# Side-chain swaps in a minibinder against a Planctomycetia protein

The target is a carboxypeptidase regulatory-like domain-containing protein from Planctomycetia, possibly a single domain of it.

Target sequence: MGGFLSASGVRWVAAAAVLAAASGCGASTADVTGTVSYQQRPVVYGTVSVIGPDQMTYYGVIQPDGTFTVAGVPVGPLKFGVYSPDPFFELPIPAAEKAKAEEARRASGIPIPPKPPKGQWFRLPPKYADPLTSGLTVDATARKAAVDLRLD

Starting binder sequence: GERPLTEEEKFRLRQMILFQFYQAYDLAYQIGSKEKQKEVAIVFFDALLSIDSPDIQKKYRKARRLLQELIRLAQ

Predicted complex (target, then binder):
Amino acid sequence: MGGFLSASGVRWVAAAAVLAAASGCGASTADVTGTVSYQQRPVVYGTVSVIGPDQMTYYGVIQPDGTFTVAGVPVGPLKFGVYSPDPFFELPIPAAEKAKAEEARRASGIPIPPKPPKGQWFRLPPKYADPLTSGLTVDATARKAAVDLRLD
Amino acid sequence: GERPLTEEEKFRLRQMILFQFYQAYDLAYQIGSKEKQKEVAIVFFDALLSIDSPDIQKKYRKARRLLQELIRLAQ
Repeated sequence: MGGFLSASGVRWVAAAAVLAAASGCGASTADVTGTVSYQQRPVVYGTVSVIGPDQMTYYGVIQPDGTFTVAGVPVGPLKFGVYSPDPFFELPIPAAEKAKAEEARRASGIPIPPKPPKGQWFRLPPKYADPLTSGLTVDATARKAAVDLRLD
Repeated sequence: GERPLTEEEKFRLRQMILFQFYQAYDLAYQIGSKEKQKEVAIVFFDALLSIDSPDIQKKYRKARRLLQELIRLAQ
């Protein structure tokens, strides 16, 4: 197994086996809740992604009050990403690609974050969007994982 | 080599590829590169359409490299 999907992808089969065992054995999971801030300014829009110890990615949305929840994440070391695109700007993806992306999104179940009040959104440095490179890590040790992501 | 993905693994990988497509396209747009916008669409949709192919993991690695390049260029 090369590469890093690759690292994640090697765990695909193991994740499937673990999922079956977890369903039967009561594997520990946590609801990860908290807030996101950048230089002490609340992040009020976007998606939090979490890579768990099972090498799988879990998603939650940031609410307009700045809170997020990512449900059912296996306990252990977690890597976080925060993606906050402009909520008032539609990327000009060409129609053919946009149609394919919309069909895939409907099938994927990735939640759509609610729009914040006008004027409250701001752009984050792009490095925070990718959980593998953001540097945002937390070790969740119990089913309660209160995590405040403080970006700089 | 690379083993076939289960249906659950394919579902999760589709989510990841799609989520990362939006990230990558957004970055390519922010840097103003029409070339990178086109490359993102080609690379990420090649991966999405190849989810059942034995070389999907190689295609996903290519998509990941493109995303990382775009993150670096946009900083």

## The site

The binder has three helices. Helix 1 lies across the target's strand residues Met56, Tyr59 and Tyr83, a hydrophobic loop containing Leu91 and Ile93, and a helical stretch from Glu97 to Ser108. Helix 2 meets that same stretch, while helix 3 reaches target Pro126, Lys127 and Asp130.

All structures and binding effects described here are computed, and none is measured by experiment. Each step modifies the running best, initially the starting design.

## p.Phe45Asp

Binder Phe45, on helix 2, rests against target Glu97, Lys100 and Ala101. With aspartate there, predicted binding is essentially unchanged, and the swap is not kept. A salt bridge to target Lys100 may offset the lost packing.

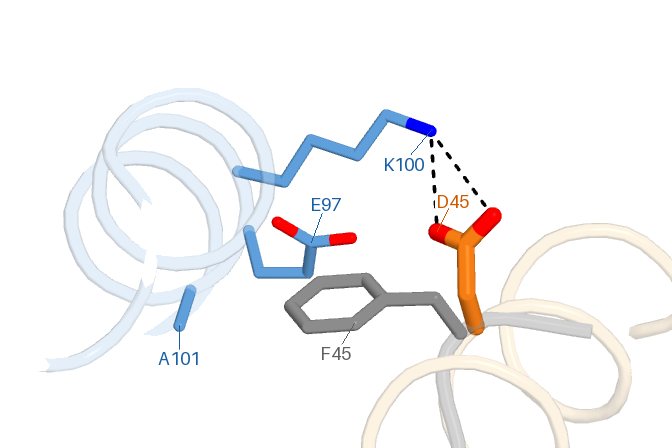
The p.Phe45Asp swap, old side chain gray and new orange, with target Glu97, Lys100 and Ala101 in blue. Each close-up shows one of several predicted models, with close polar atoms joined by dashes; a bond that most other predictions lack is treated as absent in the text.

## p.Glu9Lys and p.Gln23Asn

On binder helix 1, Glu9 has no lasting target contact, and Gln23 touches target Tyr83. Predicted binding is stronger after both swaps, making this the running best. Lys9 grazes target Met56, and Asn23 still meets Tyr83. These contacts do not reveal which swap helps.

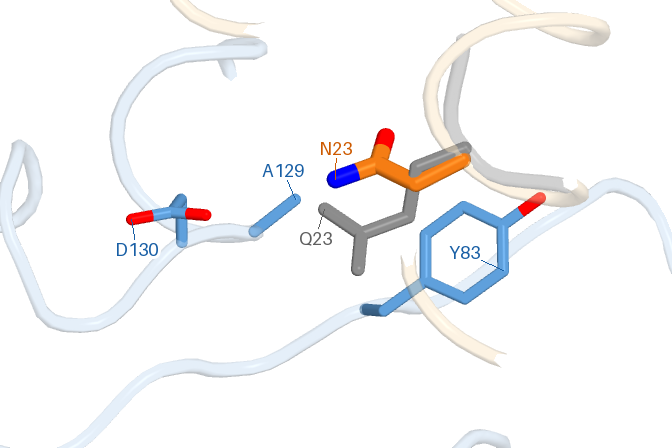
The p.Gln23Asn swap near target Tyr83, Ala129 and Asp130.

## p.Met16Gln and p.Tyr25Glu

Binder Met16 and Tyr25, both on helix 1, touch target Thr57 and Ile93 respectively. The pair weakens predicted binding and is dropped. Gln16 keeps its contact, but Glu25 only brushes target Leu91. A carboxylate probably suits this hydrophobic loop poorly, though neither swap is isolated.

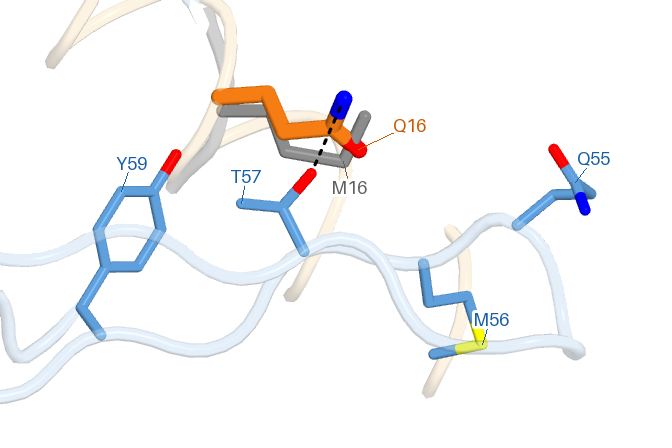
The p.Met16Gln swap beside target Met56, Thr57 and Tyr59.

## p.Gln15Tyr

Binder Gln15 lies against target Ser108 and Ile110, hydrogen-bonding to the serine's backbone. Tyrosine gives weaker predicted binding, so glutamine stays. The ring adds contact with target Tyr59, which apparently cannot repay the loss of that hydrogen bond.

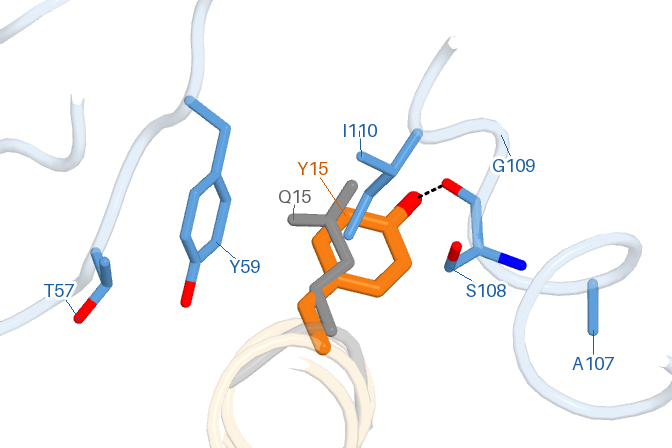
The p.Gln15Tyr swap among target Tyr59, Ser108 and Ile110.

## p.Arg64Lys

From helix 3, binder Arg64 forms a salt bridge with target Asp130. Predicted binding is weaker with lysine, and arginine is retained. Lys64 loses the bridge and merely skims target Leu132, suggesting that arginine's reach and shape matter beyond its charge.

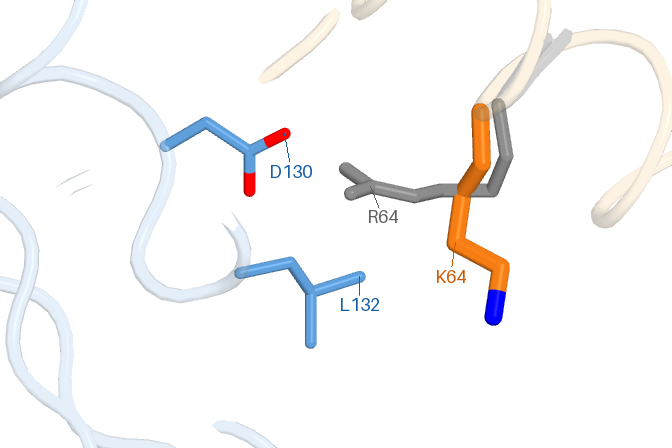
The p.Arg64Lys swap with target Asp130 and Leu132.

## p.Phe21Leu

Binder Phe21, on helix 1, leans on target Ile93. Leucine makes predicted binding much weaker and is set aside. It holds no steady contact with the target, probably because it cannot span the gap that the ring fills.

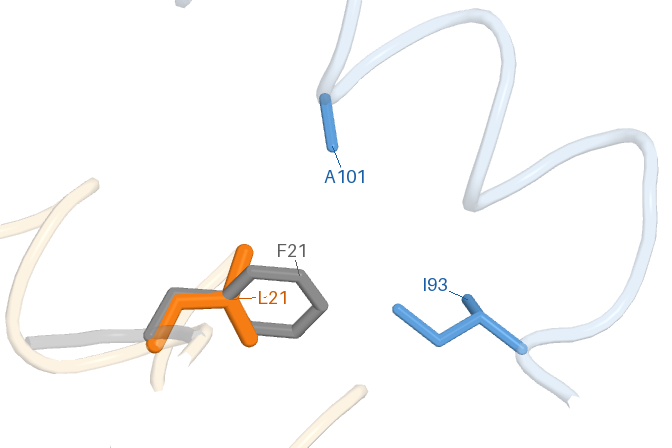
The p.Phe21Leu swap near target Ile93 and Ala101.

## p.Ile71Tyr

On helix 3, binder Ile71 sits against target Pro126 and Lys127. Predicted binding is far weaker with tyrosine, so isoleucine remains. Tyr71 keeps both partners and adds target Asp130, while binder Ala74 leaves Pro126. The larger ring may crowd this end of the helix.

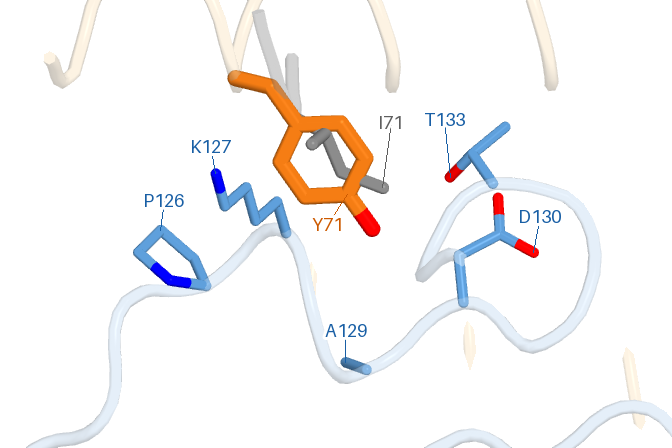
The p.Ile71Tyr swap beside target Pro126, Lys127 and Asp130.

## p.Tyr29Asn and p.Leu48Ala

Binder Tyr29 covers target Phe89, Leu91 and Pro92, while Leu48 on helix 2 grazes target Ala104. Together the swaps give much weaker predicted binding and are discarded. Asn29 misses Phe89, Ala48 has no stable contact, and binder Leu18 loses some packing. Reduced hydrophobic coverage is a likely cause, with each swap's share unknown.

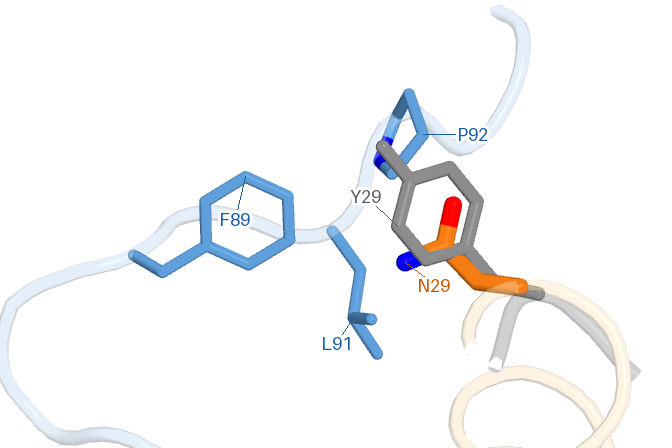
The p.Tyr29Asn swap at target Phe89, Leu91 and Pro92.

## p.Asp26Lys

Binder Asp26, on helix 1, hydrogen-bonds to target Tyr83 and touches target Leu91. Predicted binding weakens with lysine, which is not kept. Lys26 lies along target Tyr83, Pro85 and Leu91, but Tyr83 loses its hydrogen bonds to this position and to the backbone of binder Tyr22. That polar network probably matters.

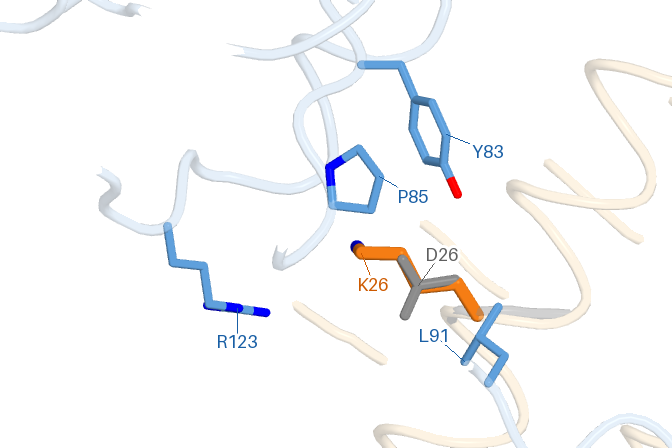
The p.Asp26Lys swap among target Tyr83, Pro85, Leu91 and Arg123.

## p.Asp26Ile

The same binder aspartate, bonded to target Tyr83, now becomes isoleucine. Predicted binding is much weaker, and Asp26 stays. Ile26 touches target Pro85 and Leu91, and the same hydrogen bonds disappear. Nonpolar contact appears a poor substitute for them.

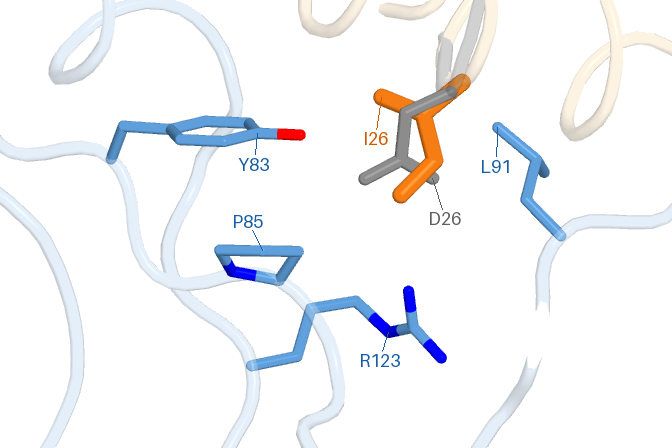
The p.Asp26Ile swap among target Tyr83, Pro85, Leu91 and Arg123.

## p.Tyr25Arg and p.Leu27Asn

Binder Tyr25 meets target Ile93, and binder Leu27 meets target Pro126. This step yields far weaker predicted binding, leaving the running best in place. Arg25 contacts target Leu91 and Ile93 and forms a salt bridge with target Glu97, while Asn27 scarcely reaches Pro126. Lost hydrophobic packing at either position could outweigh the new bridge.

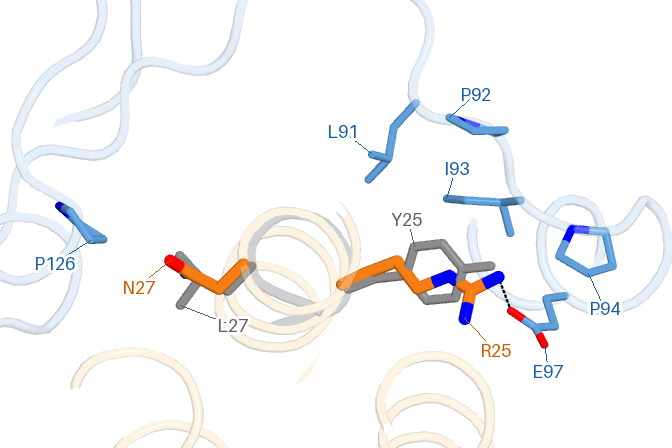
The p.Tyr25Arg and p.Leu27Asn swaps with target Leu91, Ile93, Glu97 and Pro126.

## p.Leu18Ile

Binder Leu18 nestles against the target helix at Ala101, Ala104 and Arg105. With isoleucine, predicted binding is stronger, and the variant becomes the running best. Ile18 keeps the same partners, while binder Phe21 gains contact with Ala101 and binder Tyr22 with Arg105. Branching nearer the backbone may let the helices fit more closely.

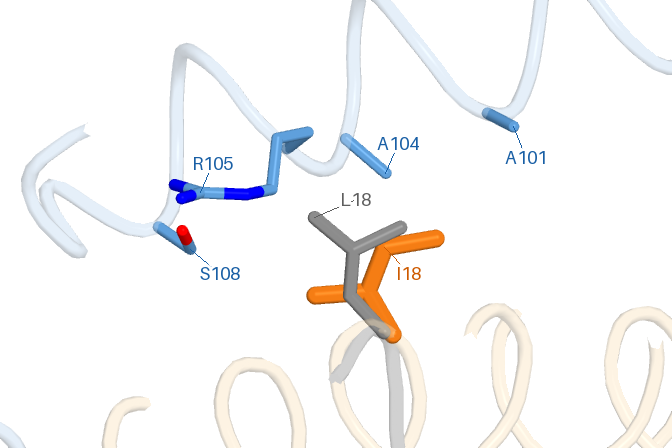
The p.Leu18Ile swap against target Ala101, Ala104 and Arg105.

## p.Phe21Met and p.Phe45Tyr

Binder Phe21 now touches target Ile93 and Ala101, and binder Phe45 touches target Glu97, Lys100 and Ala101. Predicted binding is much weaker with both swapped, and neither swap is kept. Met21 only brushes Ala101, while Tyr45 meets Lys100 and hydrogen-bonds to the Ala101 backbone. The earlier leucine result points toward position 21, although Tyr45 may contribute.

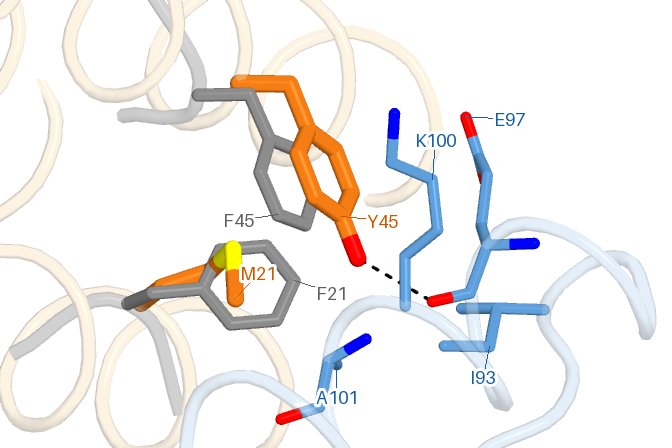
The p.Phe21Met and p.Phe45Tyr swaps with target Ile93, Glu97, Lys100 and Ala101.

## p.Tyr22Phe and p.Gln30Glu

Binder Tyr22 sits among target Ile93, Ala101 and Arg105, hydrogen-bonding to the Ala101 backbone, and binder Gln30 touches target Arg123. The pair gives weaker predicted binding and is dropped. Phe22 preserves the packing but lacks that bond, while Glu30 gains a salt bridge to Arg123. The missing hydroxyl is a plausible cause, untested alone.

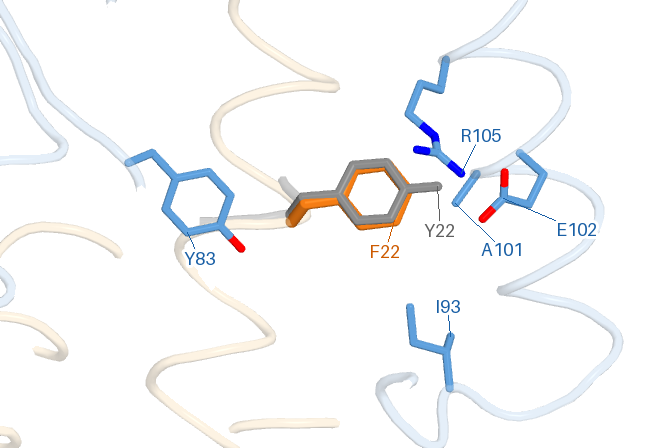
The p.Tyr22Phe swap among target Tyr83, Ile93, Ala101 and Arg105.

## p.Asn23Gln

Binder Asn23, against target Tyr83, returns to glutamine. Predicted binding holds about level, so asparagine stays. Gln23 touches the same ring, which suggests that the earlier paired gain owes more to position 9.

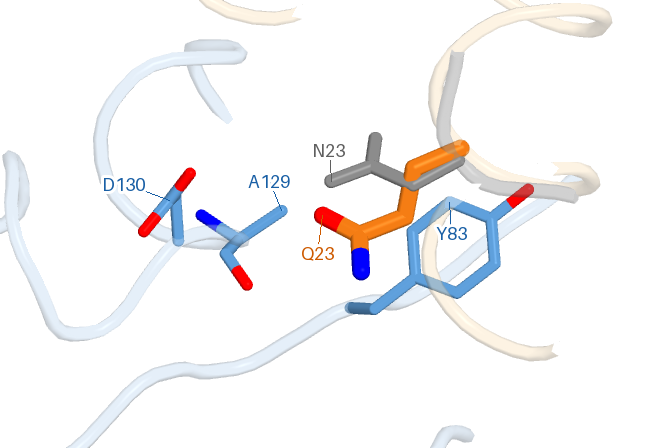
The p.Asn23Gln swap near target Tyr83, Ala129 and Asp130.

## p.Met16Ala

Binder Met16 rests on target Thr57. Alanine strengthens predicted binding and joins the running best. Ala16 only skims target Thr57 and Tyr59, and binder Phe19 trades target Tyr83 for Arg105. Removing bulk may let helix 1 settle more comfortably on the strands.

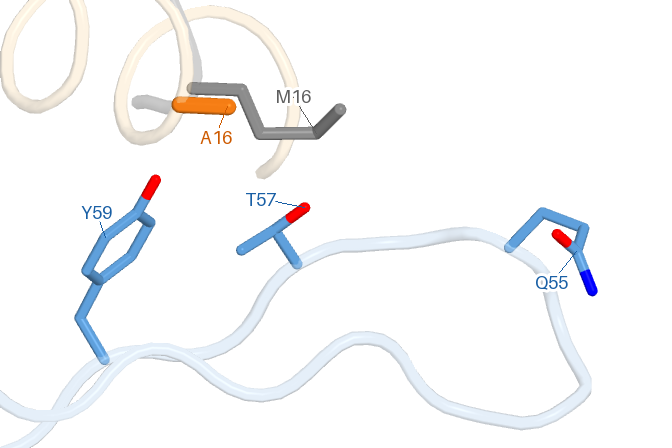
The p.Met16Ala swap beside target Gln55, Thr57 and Tyr59.

## p.Lys9Tyr

Binder Lys9 now lies against target Met56. Predicted binding is about the same with tyrosine, and lysine remains. Tyr9 also touches Met56, so a positive charge seems unnecessary here.

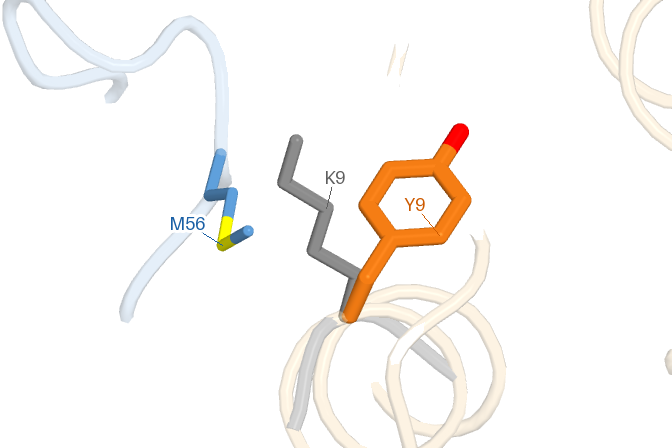
The p.Lys9Tyr swap next to target Met56.

## p.Arg12Ala

Binder Arg12 stretches over target Met56 and Tyr58. Alanine leaves predicted binding weaker and is not adopted. Ala12 reaches only Met56, which binder Lys9 no longer touches. A long side chain probably helps cover this strand.

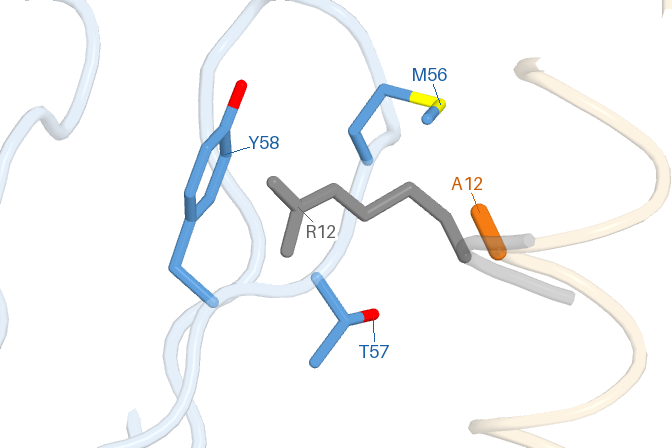
The p.Arg12Ala swap over target Met56, Thr57 and Tyr58.

## p.Lys9His and p.Gln30Met

Binder Lys9 and Gln30 contact target Met56 and Arg123 respectively. The swaps make no appreciable difference to predicted binding, and the running best stands. His9 and Met30 keep those partners, suggesting tolerant positions, though opposing effects could cancel.

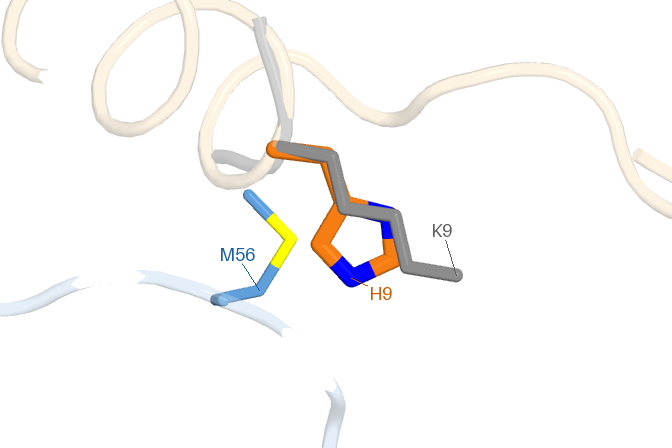
The p.Lys9His swap next to target Met56.

## The overall best design

The best design carries p.Glu9Lys, p.Met16Ala, p.Leu18Ile and p.Gln23Asn. Its predicted binding is much stronger than that of the start, and its interface is modelled with confidence.

Final binder sequence: GERPLTEEKKFRLRQAIIFQFYNAYDLAYQIGSKEKQKEVAIVFFDALLSIDSPDIQKKYRKARRLLQELIRLAQ

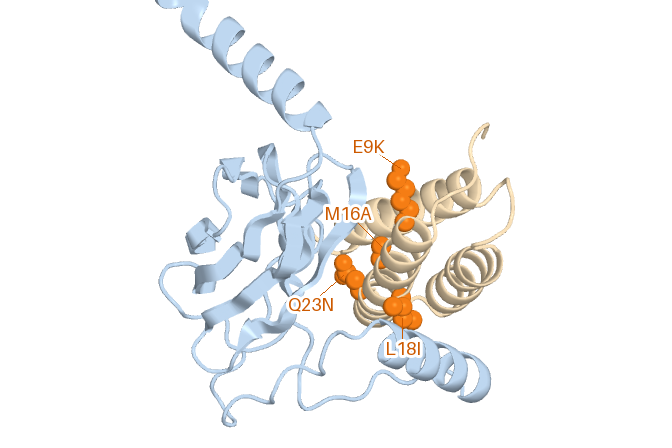
The whole final complex, target pale blue and binder pale orange, with side chains that differ from the start as orange spheres.

## What this target wants from a binder

The predictions favor an interface carried mainly by binder helix 1, with isoleucine at 18 and phenylalanine at 21 facing the target's helix and hydrophobic loop. Paired swaps support, less directly, keeping binder Tyr22, Tyr25, Leu27 and Tyr29. Against the target's strands, they are best accompanied by a small alanine at 16 and a long arginine at 12.

The favored polar contacts are specific: binder Gln15 to the backbone of target Ser108, binder Asp26 to target Tyr83, and binder Arg64 to target Asp130. Binder positions 9, 23, 45 and perhaps 30 allow some variety, although glutamate at 9 appears less suitable.

The predictions disfavor tyrosine at binder positions 15 and 71, removing the ring at 21, shortening the arginines at 12 and 64, and trading the hydrogen bonds around target Tyr83 for extra packing.